Mutations in an antibody Fv against tick ALG13

The target was the UDP-N-acetylglucosamine transferase subunit ALG13 from Ixodoidea: MKTVFVTVGTTSFDDLIDTIISSDVLNVLKSQGYTKILLQVGKGNTPKVDSYVEPSVESYNFKDSITRDINEASLVISHAGAGSILQALRAGKKLIAVVNESLLSNHQSELASQLHKEGYLLCCTCGELQKTLEEMEPSRLRTFPEANLSRFPQLLDGIMGWSA

The starting Fv, with each chain numbered sequentially, was: VH: QVQLVQSGAEVKKPGSSVKVSCKASGGSDNNYVLHWVRQAPGQGLEWMGGILTILDYIDYNQRFKGRVTITADESTSTAYMELSSLRSEDTAVYYCARFDLDYDDGDEGRYWGQGTLVTVSS VL: DIVMTQTPLSLSVTPGQPASISCRSSQSPLEELGHSVFHWYLQKPGQSPQLLIYFVSNRASGVPDRFSGSGSGTDFTLKISRVEAEDVGVYYCMQGSPGTNTFGQGTKLEIK

Predicted starting complex, target first:
Amino acid sequence: MKTVFVTVGTTSFDDLIDTIISSDVLNVLKSQGYTKILLQVGKGNTPKVDSYVEPSVESYNFKDSITRDINEASLVISHAGAGSILQALRAGKKLIAVVNESLLSNHQSELASQLHKEGYLLCCTCGELQKTLEEMEPSRLRTFPEANLSRFPQLLDGIMGWSA
Amino acid sequence: QVQLVQSGAEVKKPGSSVKVSCKASGGSDNNYVLHWVRQAPGQGLEWMGGILTILDYIDYNQRFKGRVTITADESTSTAYMELSSLRSEDTAVYYCARFDLDYDDGDEGRYWGQGTLVTVSS
Amino acid sequence: DIVMTQTPLSLSVTPGQPASISCRSSQSPLEELGHSVFHWYLQKPGQSPQLLIYFVSNRASGVPDRFSGSGSGTDFTLKISRVEAEDVGVYYCMQGSPGTNTFGQGTKLEIK
Repeated sequence: MKTVFVTVGTTSFDDLIDTIISSDVLNVLKSQGYTKILLQVGKGNTPKVDSYVEPSVESYNFKDSITRDINEASLVISHAGAGSILQALRAGKKLIAVVNESLLSNHQSELASQLHKEGYLLCCTCGELQKTLEEMEPSRLRTFPEANLSRFPQLLDGIMGWSA
Repeated sequence: QVQLVQSGAEVKKPGSSVKVSCKASGGSDNNYVLHWVRQAPGQGLEWMGGILTILDYIDYNQRFKGRVTITADESTSTAYMELSSLRSEDTAVYYCARFDLDYDDGDEGRYWGQGTLVTVSS
Repeated sequence: DIVMTQTPLSLSVTPGQPASISCRSSQSPLEELGHSVFHWYLQKPGQSPQLLIYFVSNRASGVPDRFSGSGSGTDFTLKISRVEAEDVGVYYCMQGSPGTNTFGQGTKLEIK
């Protein structure tokens, strides 16, 4: 079983969820061999998807922990929240971070963009997601350095500053 | 929703240490930043340091010159701040402040503990 | 060390009148996507501090639109267009910087 896990954390990002379940994106994921999509929709609406589509689609709002769903996934597609990004990368997962253009501060976009530039993840908008999936080469992504993040001092300083 | 409950008030002698706990109910078990902020009587807020728990990354305010140790225990959802070599100037209310990193912006997922009064008296 | 200077340190305001609080940082706060890491907090009597304005000008959830923030570089301002009784408390500015997240001294707002 080859699973895509989609997560929006504790927020809502219905535009991402709607993009994932569009026929175009479903066809791309099917053509890439994915058999299941698991959607963690947070505060968002429960998606309406026919039960016989492929890849199969399951959804939920919240669990006590998403760690198992991340660990079992072959691909993670997340909102660009710092926590979701760090959690997926620390688990060694291939990650597409999708920026929510409706967010006013957009500080999450900077984190995602910097890690994208360094080759640790792919970063895009909802409108770019289909093309990003079509063109991605997961083997070219760098392994996230689990034990030593001193290589990213500006990133860590940013998180410590704006989270205060 | 996350609620932060801090340990109770303490009275300490100069030269000793204090360890304040901050226990969360709900929220992510290790995907947050937790900051410690203190407020001396009649004074303003002073940031002491913070921990990004998923990476065990800690940033300390240099003003404390290594007197502060911040830790977190994922299994109990509890963070700790220990302040050593206590002085009368350390008399303050000590707050924990948490930001859950699952949120998209900086306004949601923020929580403050109720504060812990630490009194340092001879 | 970064010094945050709030002006005034105390305000006494008739309900319905405007209020303005200035905050000056001795050096520019950290920048994220062109926005300064600069926040305003309100501590109501007997309560823990709470976020009011984040990234200079964004109101936190539940904060009325009579509160607005502005500024750039080292100079920042919080405005209340019409002060209400529930606005009583101490207002703190805060800037983010590596190892030196720093609050201002606070501005106490009282109802006249």

All structures and binding outcomes described here were predicted by computer, and none was measured in an experiment.

1. Heavy Ile54Val shortened a CDR-H2 side chain that lay against the target's helical residues Leu86, Gln87 and Arg90. The mutant scored above the starting design and became the parent sequence. Valine still touched Leu86 and Gln87 and kept a backbone hydrogen bond to Arg90, while heavy Leu55 took over the packing against that arginine. Removing one methyl group may have let the loop settle more comfortably on the helix.

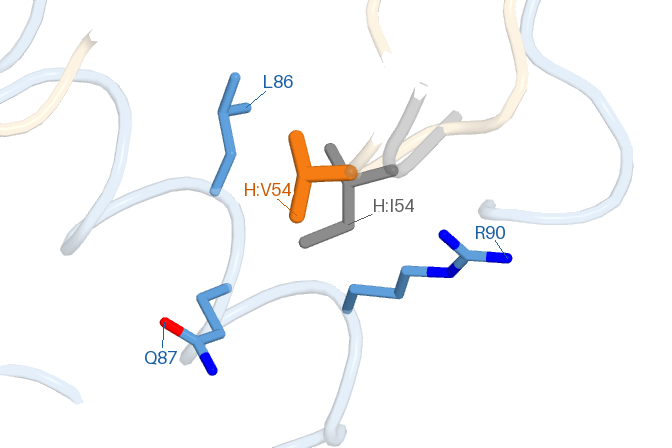
Heavy Ile54Val is shown with the old side chain in gray, the new one in orange, and target Leu86, Gln87 and Arg90 in blue. Dashes in these pictures mark polar contacts in a single prediction; the discussion ignores those that don't recur across predictions.

2. Heavy Thr53Glu placed an acid at the adjacent position, where threonine only grazed target Arg90. The predicted effect was negative, and threonine stayed. Despite its complementary charge, glutamate made no salt bridge to the arginine, and heavy Leu55 lost contact with target Leu86 and Arg90. The cost probably came from disturbed packing along the loop.

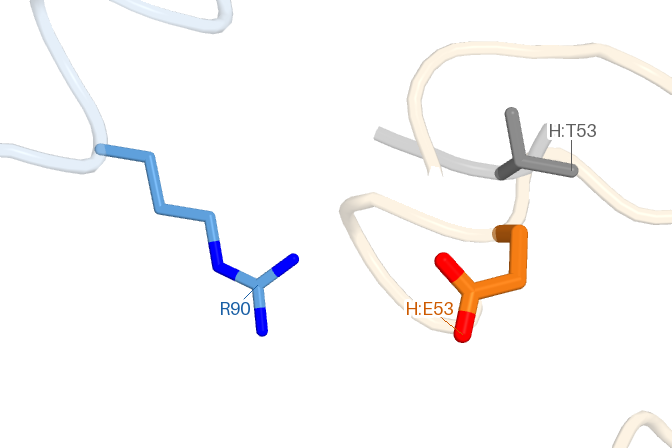
Heavy Thr53Glu is shown beside target Arg90.

3. In CDR-H3, heavy Leu101Trp enlarged a residue that touched target Ala82, Gly83 and Trp162 and shared a main-chain hydrogen bond with Gly83. This mutant scored far below the parent sequence and was dropped. No reliable bound arrangement emerged, so new contacts could not be assigned. The indole ring was plausibly too large for the space that leucine filled.

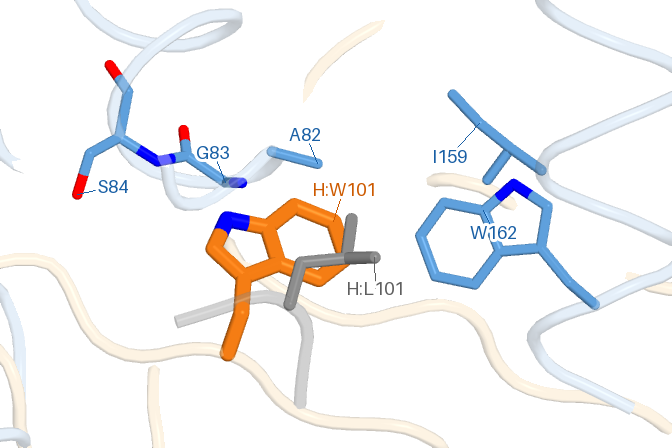
Heavy Leu101Trp is laid onto the parent's pose, near target Ala82, Gly83, Ile159 and Trp162.

4. Heavy Phe99Leu removed a CDR-H3 aromatic ring that rested on target Trp162 and Ser163. Predicted binding was essentially unchanged, and phenylalanine was retained. Leucine reached the same two residues, suggesting that hydrophobic bulk sufficed here without a ring. Elsewhere, heavy Asp56 gained a salt bridge to target Arg90.

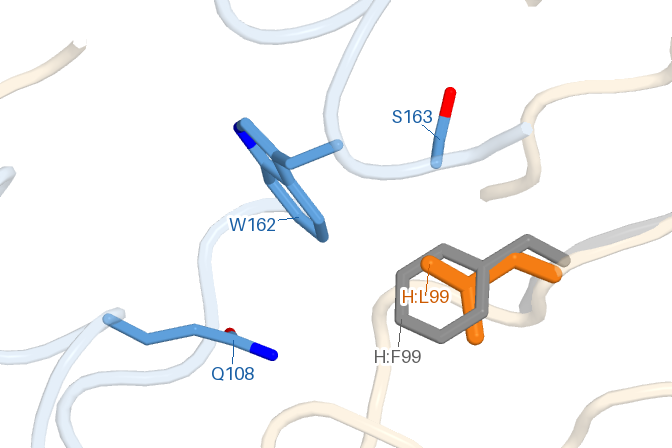
Heavy Phe99Leu is shown with target Gln108, Trp162 and Ser163.

5. Heavy Asp105Ser took the charge from a CDR-H3 residue in marginal contact with target Asn106. The mutant scored about level with the parent sequence and was not adopted. The new serine merely brushed target Ser105, consistent with a position that contributed little. Heavy Asp104 lost its hydrogen bond to target His79 without evident cost.

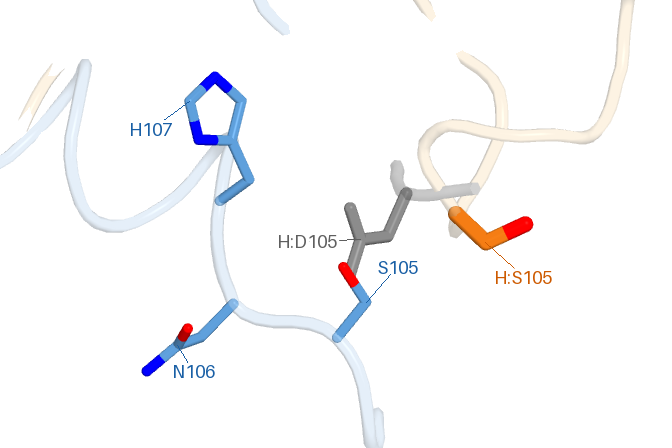
Heavy Asp105Ser is shown with target Ser105, Asn106 and His107.

6. Heavy Tyr57His changed a CDR-H2 ring that covered target Leu149, Leu156 and Met160. The mutation was predicted to diminish binding sharply, so tyrosine remained. Histidine lay against target Ser150 and Pro153 instead, and the Fv shifted, losing the hydrogen bond from heavy His35 to the backbone of target Ala164. The smaller, more polar ring apparently could not hold the hydrophobic patch.

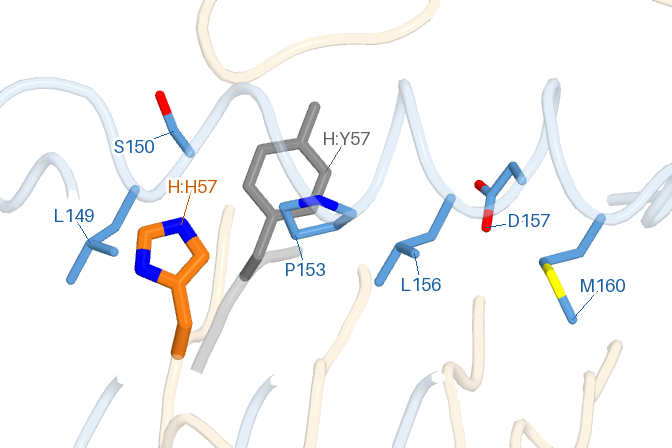
Heavy Tyr57His is shown among target Leu149, Ser150, Pro153, Leu156 and Met160.

7. Heavy Asp104Leu replaced a CDR-H3 acid that hydrogen-bonded to target His79 and touched target Leu103. The predicted effect was roughly neutral, and the parent sequence stood. Leucine leaned on His79, which now formed a hydrogen bond with the backbone of heavy Asp102. These contacts may have offset the loss of the carboxylate.

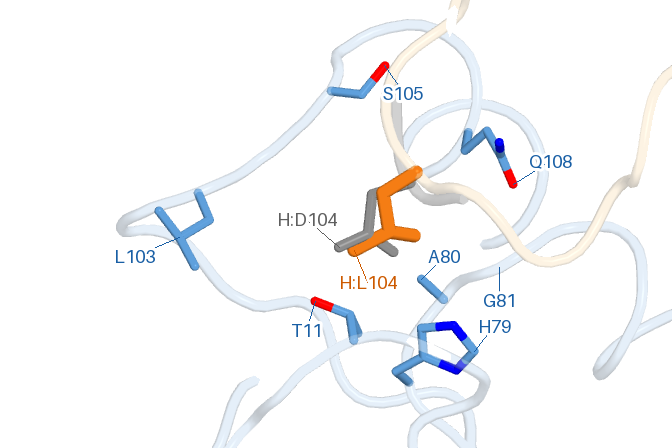
Heavy Asp104Leu is shown with target Thr11, His79, Leu103 and Gln108.

8. Heavy Leu101Gln put a polar side chain of similar size where leucine met target Ala82, Gly83 and Trp162. The predicted effect was strongly negative, and the mutant was set aside. Glutamine made only glancing contacts with target Gly81, Ala82, Gly83, Gln108 and Ile159, and the main-chain hydrogen bond was gone. The site seemed to require nonpolar character as well as suitable size, since an amide is costly to bury without partners.

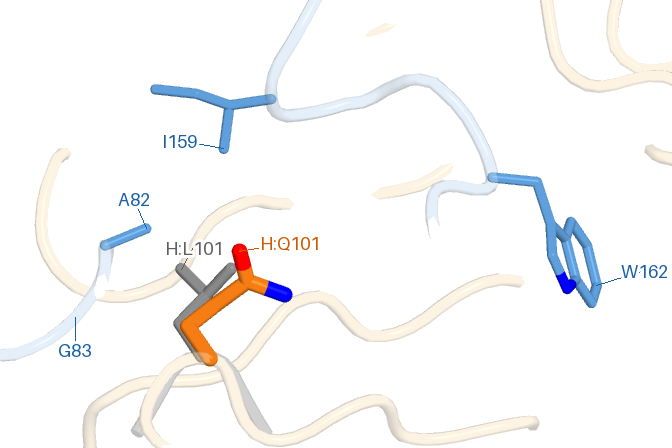
Heavy Leu101Gln is shown with target Ala82, Gly83, Ile159 and Trp162.

9. Heavy Leu101Val substituted a shorter, beta-branched hydrophobe for the leucine between target Ala82, Gly83 and Trp162. It scored below the parent sequence, which kept leucine. Valine only skimmed the target around Gly83, losing both the hydrogen bond and the Trp162 contact. Taken with the larger penalties for tryptophan and glutamine, this suggested that valine had suitable chemistry but too little reach.

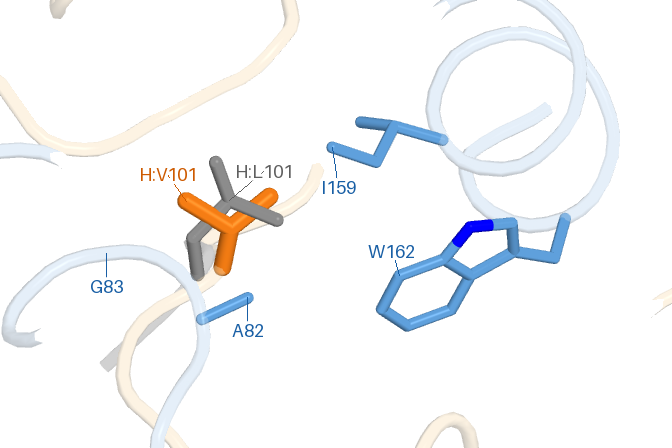
Heavy Leu101Val is shown with target Ala82, Gly83, Ile159 and Trp162.

10. Heavy Val54Asp introduced a charge where valine sat against target Leu86 and Gln87, close to Arg90. This mutation was predicted to diminish binding greatly and was discarded. Aspartate preserved the backbone hydrogen bond to Arg90, but lost both packing contacts and formed no salt bridge. Since isoleucine and valine both fared better, nonpolar packing probably mattered more here than the nearby positive charge.

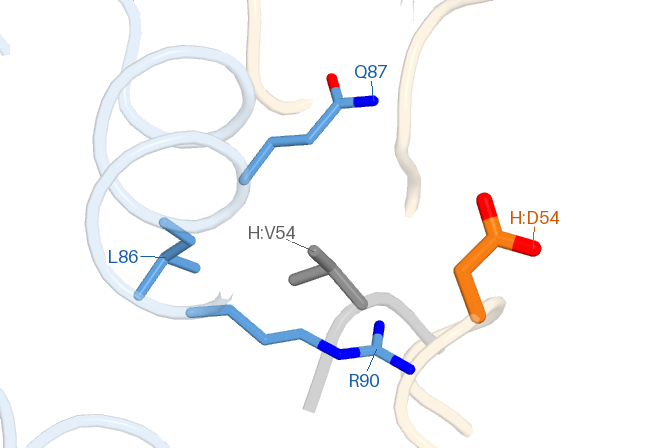
Heavy Val54Asp is shown with target Leu86, Gln87 and Arg90.

11. Heavy Gly50His added a side chain at the base of CDR-H2, where glycine lay just within reach of target Met160. The mutant scored far below the parent sequence, and glycine was kept. The complex could not be modelled with confidence. Crowding was a possible cause, either against Met160 or within the antibody itself.

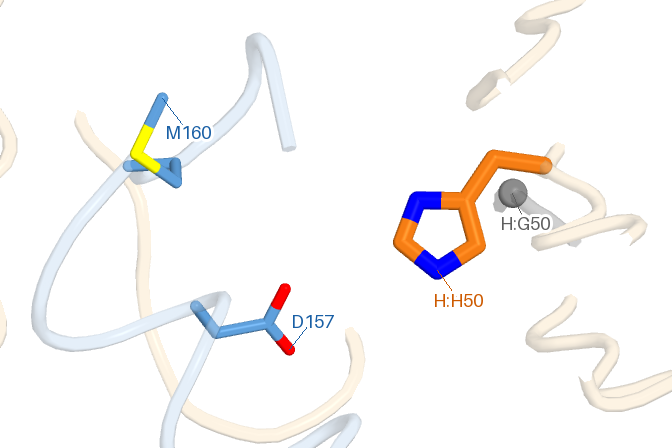
Heavy Gly50His is shown with target Asp157 and Met160.

12. In CDR-H1, heavy Asn31Thr altered a residue that touched target Gly83 and hydrogen-bonded to target Gln87. The predicted effect was negative, leaving the parent sequence in place. Threonine kept the Gly83 contact but not the hydrogen bond, and heavy Leu52, Val54 and Leu55 each lost a contact, although others formed. The longer amide of asparagine was presumably better placed to reach Gln87.

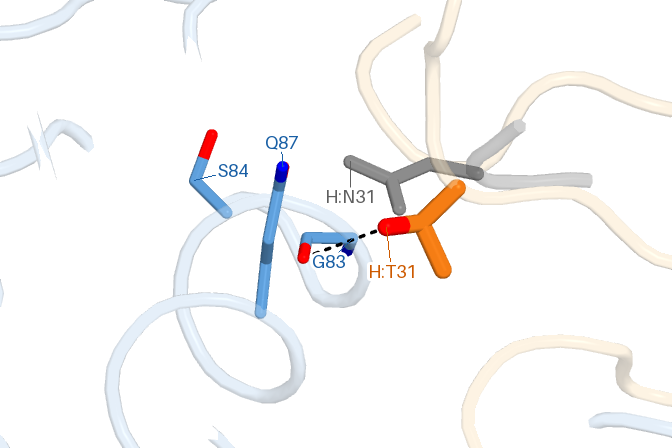
Heavy Asn31Thr is shown with target Gly83, Ser84 and Gln87.

13. Heavy Gly106Glu changed a CDR-H3 residue that had no persistent contact with the target. The mutation was predicted to boost binding and entered the parent sequence. Glutamate also stayed clear of the target, while heavy Asp104 let go of target His79 and Leu103. Heavy Asp56 gained its salt bridge to target Arg90, but that had also appeared in mutants that did not improve. The contacts therefore did not explain the gain; reduced loop flexibility was one possibility.

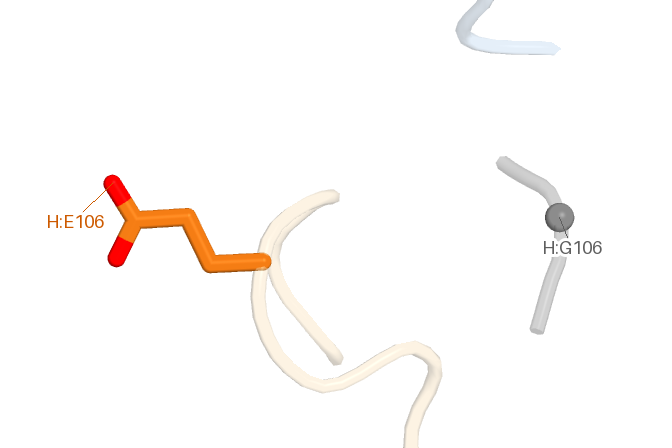
Heavy Gly106Glu is shown with the previous binder laid onto the new pose and no target residue near enough to draw.

14. Light Glu32Phe exchanged an acid for an aromatic ring in CDR-L1, where glutamate lay against target Gly158 and Trp162. The mutant scored above the parent sequence and was carried forward. Phenylalanine kept both contacts and added target Leu155 and Ile159, while light His35 and Tyr54 gained contact with target His107. Heavy Leu101 no longer touched Trp162. The ring likely suited this hydrophobic helix face better than a carboxylate had.

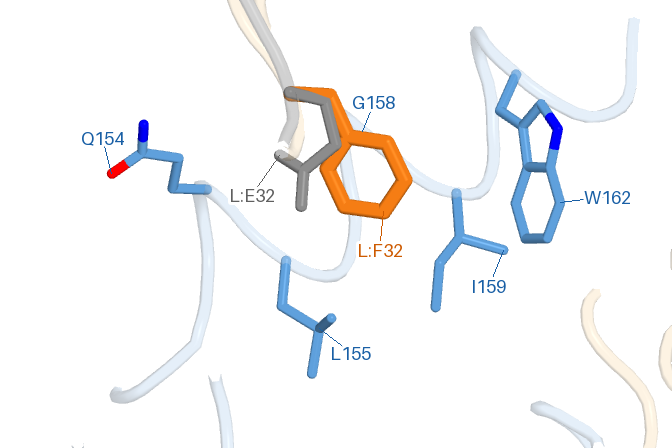
Light Glu32Phe is shown with target Leu155, Gly158, Ile159 and Trp162.

The best design combined heavy Ile54Val/Gly106Glu with light Glu32Phe. It scored far above the starting design and had a confidently predicted interface. Its sequence was: VH: QVQLVQSGAEVKKPGSSVKVSCKASGGSDNNYVLHWVRQAPGQGLEWMGGILTVLDYIDYNQRFKGRVTITADESTSTAYMELSSLRSEDTAVYYCARFDLDYDDEDEGRYWGQGTLVTVSS VL: DIVMTQTPLSLSVTPGQPASISCRSSQSPLEFLGHSVFHWYLQKPGQSPQLLIYFVSNRASGVPDRFSGSGSGTDFTLKISRVEAEDVGVYYCMQGSPGTNTFGQGTKLEIK

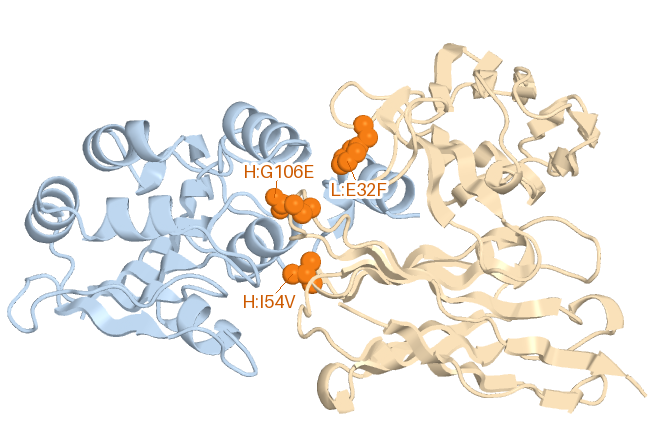
The final complex is shown with the target in pale blue, the binder in pale orange and the side chains that differ from the start as orange spheres.

The predictions favored nonpolar coverage of the target's C-terminal helical region, with tyrosine at heavy 57 against Leu149, Leu156 and Met160, and phenylalanine at light 32 against Leu155, Ile159 and Trp162. Either phenylalanine or leucine served at heavy 99. Heavy His35 and Arg110 and light His39, Tyr41 and Asn101 hydrogen-bonded to the backbone at the target's end, although none was varied.

Along the target stretch from Ala82 to Arg90, the predictions favored a close fit: leucine at heavy 101, a small hydrophobe such as valine at heavy 54, and asparagine at heavy 31 to reach Gln87. Heavy 104 and 105 each tolerated losing their charge, and glutamate was preferred to glycine at heavy 106 without direct contact. The changes to avoid, by these predictions, were a bulkier, shorter or polar residue at heavy 101, bulk at heavy 50, histidine at heavy 57, and acids at heavy 53 or 54, despite the nearness of target Arg90.